# Mutating a minibinder against a Brachyspira lipocalin-like protein

The target was a lipocalin-like domain-containing protein from Brachyspira, possibly represented here by a single domain. Its binding site comprised a largely hydrophobic N-terminal helix, a threonine-rich face of β-strands and the adjoining loops.

Target sequence: MKKIITTILALTLLSAFSMSCSKGFNFYDLGGTWVGNGGSFSIDTSAKTINKDNKIYTISGDLPETKAQMLTITFQNVDMGTTLVFTSKTEANGTGDFNGSWTKQ

The starting binder had 77 residues and three helices: SPEARERAKTLKNLTVTALLIIEFLENGDLDRAEAILRSLEKYVDEAAAKGGYGGILDLFYDFIREAREIVAEERAQ

Predicted complex (target, then binder):
Amino acid sequence: MKKIITTILALTLLSAFSMSCSKGFNFYDLGGTWVGNGGSFSIDTSAKTINKDNKIYTISGDLPETKAQMLTITFQNVDMGTTLVFTSKTEANGTGDFNGSWTKQ
Amino acid sequence: SPEARERAKTLKNLTVTALLIIEFLENGDLDRAEAILRSLEKYVDEAAAKGGYGGILDLFYDFIREAREIVAEERAQ
Repeated sequence: MKKIITTILALTLLSAFSMSCSKGFNFYDLGGTWVGNGGSFSIDTSAKTINKDNKIYTISGDLPETKAQMLTITFQNVDMGTTLVFTSKTEANGTGDFNGSWTKQ
Repeated sequence: SPEARERAKTLKNLTVTALLIIEFLENGDLDRAEAILRSLEKYVDEAAAKGGYGGILDLFYDFIREAREIVAEERAQ
């Protein structure tokens, strides 16, 4: 049995313990102010932008209206390692410029 | 305790980051997967420096090693 399969299974079990059961959400549920140890950012769902530290991040790609349990956001014109992953209407985790955990106010 | 809650938040962040890497590997976006692997390794190193995780961080180091092997295999094709 490959180590990566075992590692993925263990990590999946850990995240199941942490994740909330919910009906799902889409991008348009996420508008407003988000706070974390890295400061705060705001989502403008009409403009499809995120504002952090007076920098406007333009979201790349499609934003499906279909409700889901997780939404991954990538951006134009920034380092490709900068991402946000929303795991509920109120919780997100980021990499790069959005490093850390974030909670919607 | 506040310290235990912080460790749990850190573990969740590491786990979500690992799942994100899997998503980009499945989509064949090897450059983005590698960029996020570098971030994950940094985050795991920071957690290890703080301490209090016992052996659970080894799961993340194992994941990073295996994910890099997958990237190398895909790039060789």

All structures and binding outcomes described here were computed rather than measured. Each mutant was made from, and compared with, the best design so far, called the template.

## The strand face and the binder's periphery

In binder helix 1, N13S replaced an asparagine that hydrogen-bonded to target Asn93 and lay against Gly100. Predicted affinity after N13S stood about level with that of the template, which was retained. The serine only grazed target Asn93 and Ser101, suggesting that the hydrogen bond had contributed little.

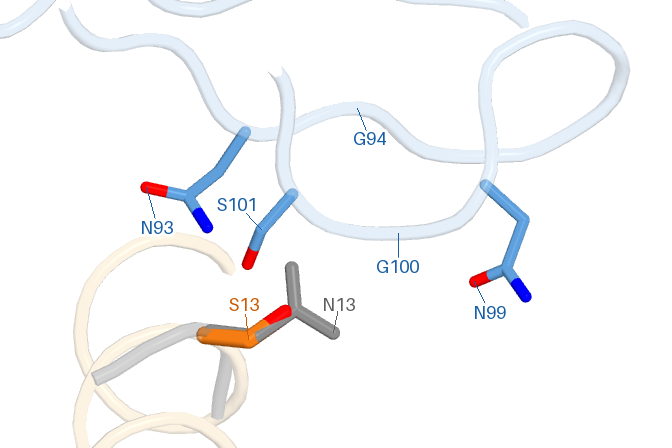
N13S near target Asn93, Gly100 and Ser101, with the old side chain in gray, the new one in orange and target residues in blue. Only one of the repeated predictions is pictured each time, with dashes for its possible hydrogen bonds; the discussion ignores those that don't recur across predictions.

E74R reversed the charge of a helix 3 residue that had no persistent contact with the target. The variant was predicted to be a roughly equivalent binder and was not kept. Arg74 found no lasting partner either, but the pose shifted, with binder Val16, for example, trading target Asn93 for Thr87. The gains and losses may have cancelled.

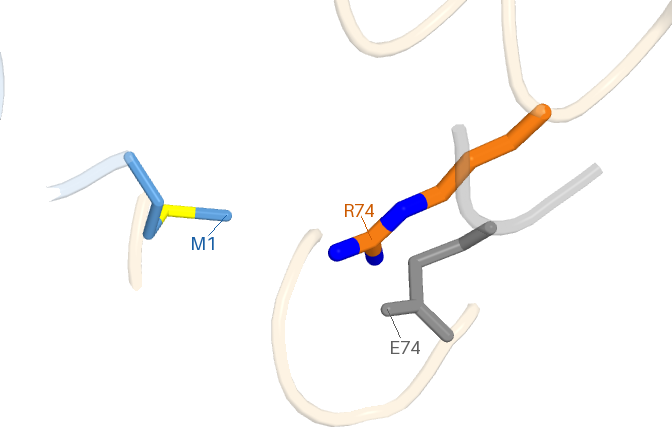
E74R, shown with target Met1.

The next mutant combined N13S with L20A and I36V. Binder Asn13 bonded to target Asn93, Leu20 rested on target Thr72, Thr83 and Val85, and Ile36 in helix 2 brushed target Gly81, Thr83 and Thr95. The computed verdict was greatly improved binding, and this mutant became the template.

Ser13 and Ala20 made only light contact, while Val36 settled against target Gly81. Binder Val16, Leu19 and Phe24 gained contacts with target Thr87, Met70 and Thr72, respectively. Smaller side chains at 20 and 36 may have let their neighbors seat better on the strands, although neither mutation was tested alone.

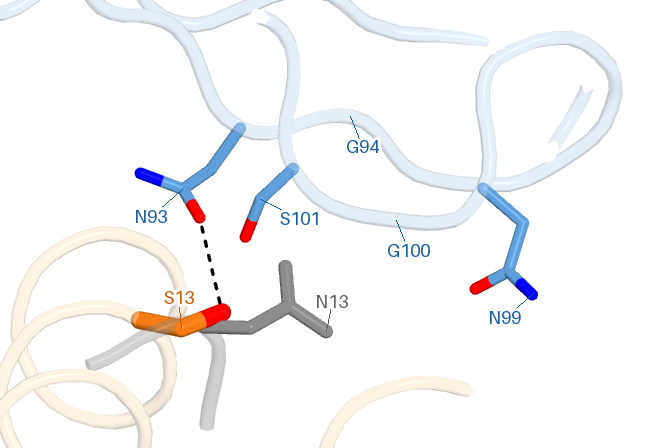
N13S in the triple mutant, near target Asn93, Gly100 and Ser101.

## The target's Met80 loop and nearby strands

R32M changed a helix 2 arginine that lay across target Thr74 and Met80 and hydrogen-bonded to the Met80 backbone. The binder ended up binding far worse in the prediction, and the mutation was dropped. Met32 still met target Met80 and Gly81, but its side chain could not donate a hydrogen bond, a likely cause of the loss.

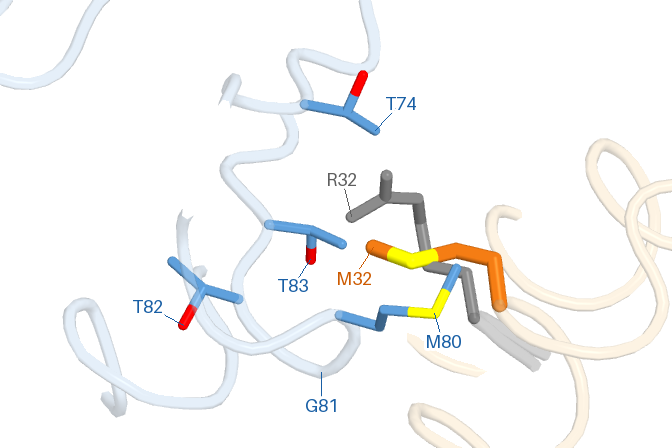
R32M beside target Thr74, Met80 and Gly81.

E23R, F24W and E66H were introduced together. Binder Glu23 hydrogen-bonded to target Thr72, Phe24 covered target Thr72, Thr74 and Thr83, and Glu66 just reached target Lys3. Following these mutations, the modelled complex showed impaired binding, so the template stayed. Arg23 lacked the hydrogen bond, Trp24 kept only target Thr74 and Thr83, and His66 leaned on target Lys3. A looser hold on target Thr72 was a plausible cause, but no single mutation could be blamed.

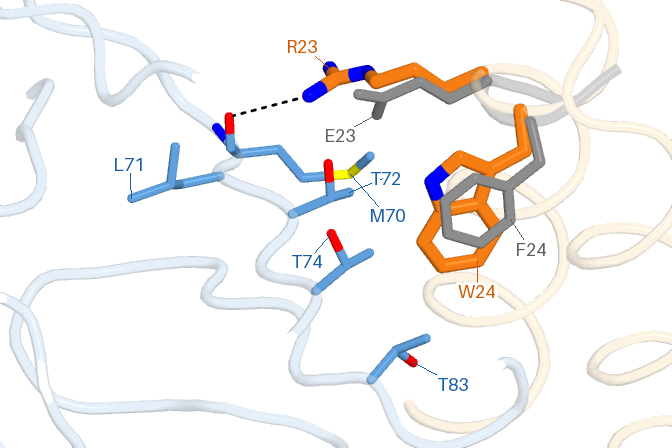
F24W and E23R near target Met70, Thr72, Thr74 and Thr83.

R32K kept the positive charge of the arginine that bonded to the backbone of target Met80. Against the template, the variant lost on predicted affinity and was set aside. Lys32 preserved the packing with target Thr74 and Met80 but not the hydrogen bond. Taken with R32M, this suggested that charge and packing could only partly substitute for arginine's guanidinium group.

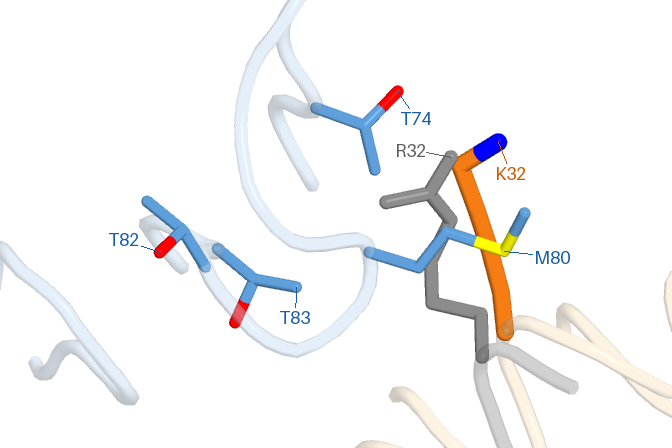
R32K beside target Thr74 and Met80.

## The target's helix and its Asn93–Asn99 segment

T15M lengthened a helix 1 residue that sat against target Leu13 and Phe17. Computed affinity stood roughly level with that of the template, and Thr15 was retained. The methionine contacted target Thr12 instead, apparently exchanging one patch of packing for another of similar worth.

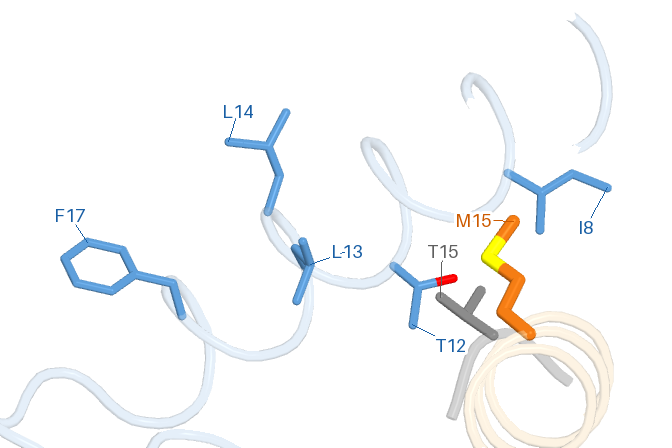
T15M among target Thr12, Leu13 and Phe17.

Another mutant carried V16T, E23Y and Y43E. Binder Val16 nestled among target Phe17, Val85, Thr87 and Asn93, and Glu23 bonded to target Thr72. Binder Tyr43 lay on target Thr95 and Asn99, hydrogen-bonding to the latter. The prediction was an impaired binder, and none of the mutations was kept.

Thr16 retained only target Val85 and Asn93, Tyr23 touched target Thr72 without a hydrogen bond, and Glu43 skimmed target Gly94 and Asn99. Placing a hydroxyl in the partly hydrophobic surroundings of position 16 may have been costly, but the effects were not separated.

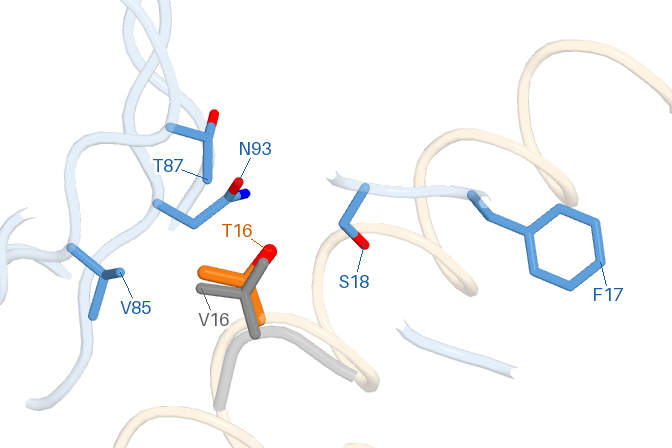
V16T among target Phe17, Val85, Thr87 and Asn93.

T17E put a longer, charged side chain in helix 1, where threonine lightly touched target Thr95. The predicted verdict was sharply reduced binding, and the template was unchanged. The mutant could not be placed reliably on the target, so no contacts explained the result. Possibly the carboxylate had too little room or too little access to water.

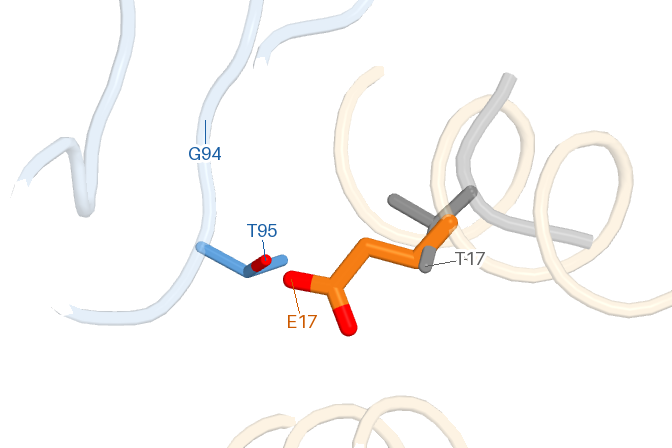
T17E beside target Gly94 and Thr95.

Y43D removed the helix 2 tyrosine that rested on target Thr95 and bonded to Asn99. In the model, the binder ended up binding better, and this mutant became the template. Asp43 made only glancing contact with target Asn99, so the contacts did not account for the gain. The ring and its hydrogen bond appeared to be dispensable.

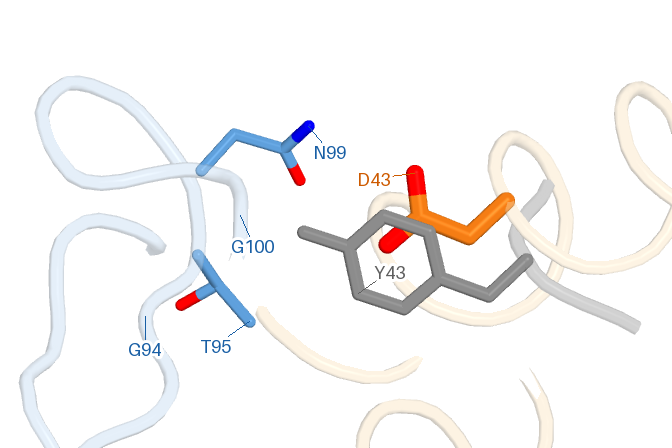
Y43D near target Thr95 and Asn99.

## The target's Gly81 loop and the surrounding helical contacts

V36L enlarged the binder valine that sat on target Gly81. Following V36L, the complex showed severely impaired binding in the prediction, and valine was retained. Leu36 reached target Thr83 as well as Gly81. More contact was thus no guarantee of a better fit, and the added bulk may have propped the surfaces apart.

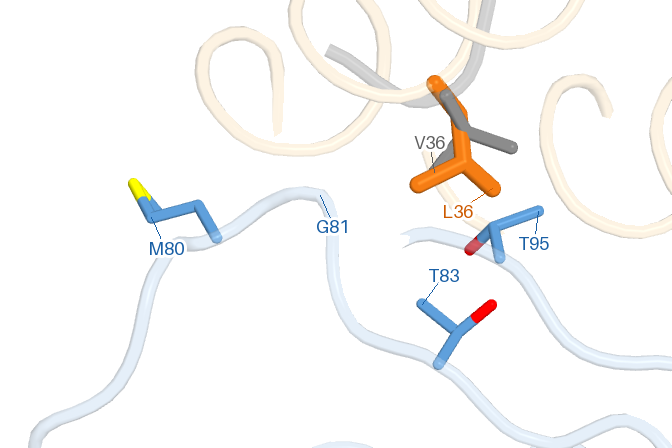
V36L beside target Gly81 and Thr83.

E74R was then made on the current template, where Glu74 still had no regular target partner. The variant won on predicted affinity and became the template. Arg74 itself remained without a stable contact, but binder Glu66 now packed against target Lys2, and binder Glu69 formed a salt bridge to that lysine. The benefit was probably indirect and, given the earlier neutral result, dependent on the mutations acquired since.

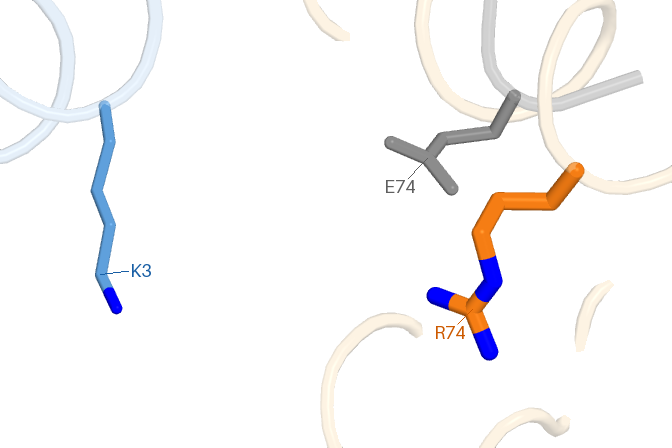
E74R, shown with target Lys3.

K12I, A20S and A35G were tested as a set. Binder Lys12 lay on target Phe17 and formed a salt bridge with Glu91. Binder Ala20 grazed target Met70, Thr72 and Val85, and Ala35 abutted target Met80. Predicted affinity stood far below that of the template, and the set was discarded. No dependable binding geometry emerged. Loss of the salt bridge, added polarity at 20 and glycine's tendency to loosen helices could each have contributed.

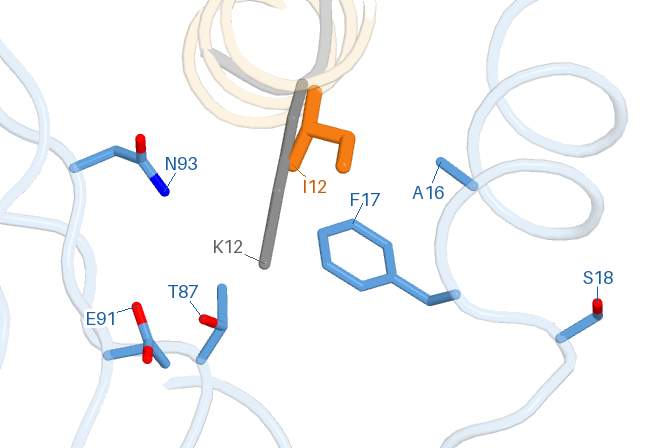
K12I near target Phe17 and Glu91.

F24Y, F60V and F63G altered three binder phenylalanines. Phe24 covered target Thr72, Thr74 and Thr83, while in helix 3 Phe60 met target Leu13 and Phe63 met target Thr6 and Leu9. The variant was predicted to be a much poorer binder and was not adopted. Its position on the target was uncertain. Removing the helix 3 rings probably cost hydrophobic packing, though the new hydroxyl at 24 might also have mattered.

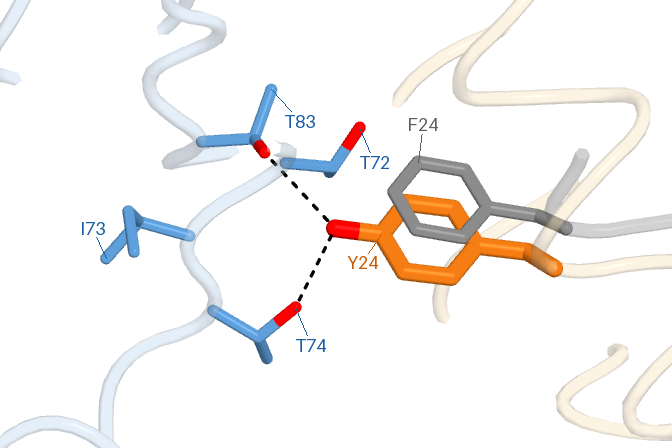
F24Y beside target Thr72, Thr74 and Thr83.

V36S substituted a small polar residue for the valine on target Gly81. The computed verdict was greatly reduced binding, and the template stood. Ser36 scarcely reached target Thr83, and the pose shifted. Binder Arg32 moved its hydrogen bond from the backbone of target Met80 to that of Phe75, while binder Ile22 and Phe63 lost target Thr6 and Leu9, respectively. Valine's nonpolar bulk seemed to help position the whole binder.

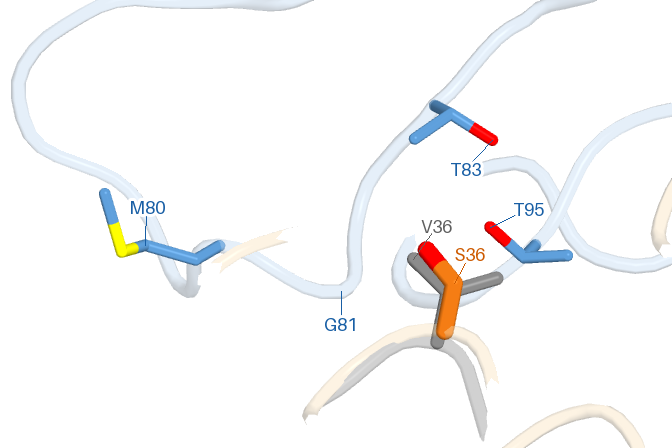
V36S near target Met80, Gly81 and Thr83.

V36L was repeated with Arg74 present, again replacing the valine that contacted target Gly81. The binder ended up with weaker predicted binding, and Val36 stayed. Leucine again lay against target Gly81 and Thr83, but this time the pose moved. Binder Ile22 left target Thr6, and binder Glu66 and Glu69 left target Lys2. The site apparently tolerated little extra volume.

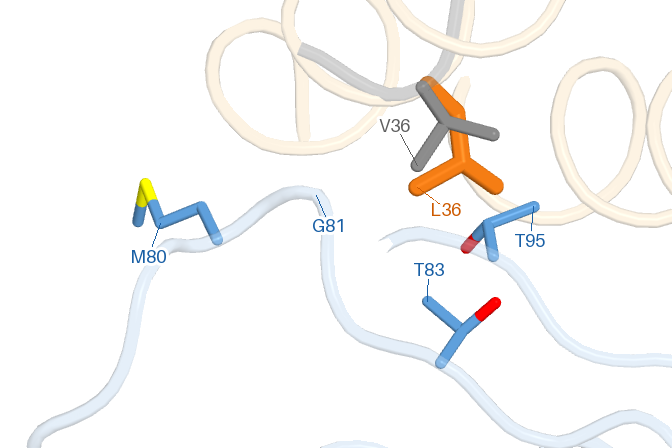
V36L shown with target Met80, Gly81, Thr83 and Thr95.

## The interface as a whole

The best design carried N13S, L20A, I36V, Y43D and E74R. It was predicted to bind far better than the starting binder, and its interface was modelled with confidence.

Final sequence: SPEARERAKTLKSLTVTALAIIEFLENGDLDRAEAVLRSLEKDVDEAAAKGGYGGILDLFYDFIREAREIVAERRAQ

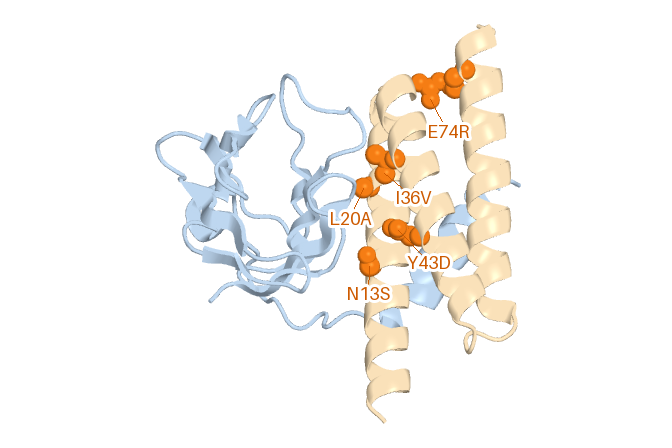
The final complex, with the target in pale blue, the binder in pale orange and the side chains that differ from the start as orange spheres.

On the target's strands, the predictions favored a binder with nonpolar Val16, Leu19 and Phe24 around a small Ala20. Polar links flanked this patch, from binder Lys12 to target Glu91 and from binder Glu23 to target Thr72. Along the target's helix, the favored design placed aromatic Phe60 and Phe63 against target Leu13 and Leu9, and acidic Glu66, Glu69 and Glu73 around target Lys2. Support for these positions came from modelled contacts and combined mutations.

Single mutations gave firmer guidance. The predictions favored arginine at binder position 32 for its bond to the target's Met80 backbone, a compact valine at 36, aspartate over tyrosine at 43 and, in the later template, arginine at 74. They tolerated serine at 13 and methionine at 15. They disfavored glutamate at 17, methionine or lysine at 32, and either a larger leucine or a polar serine at 36.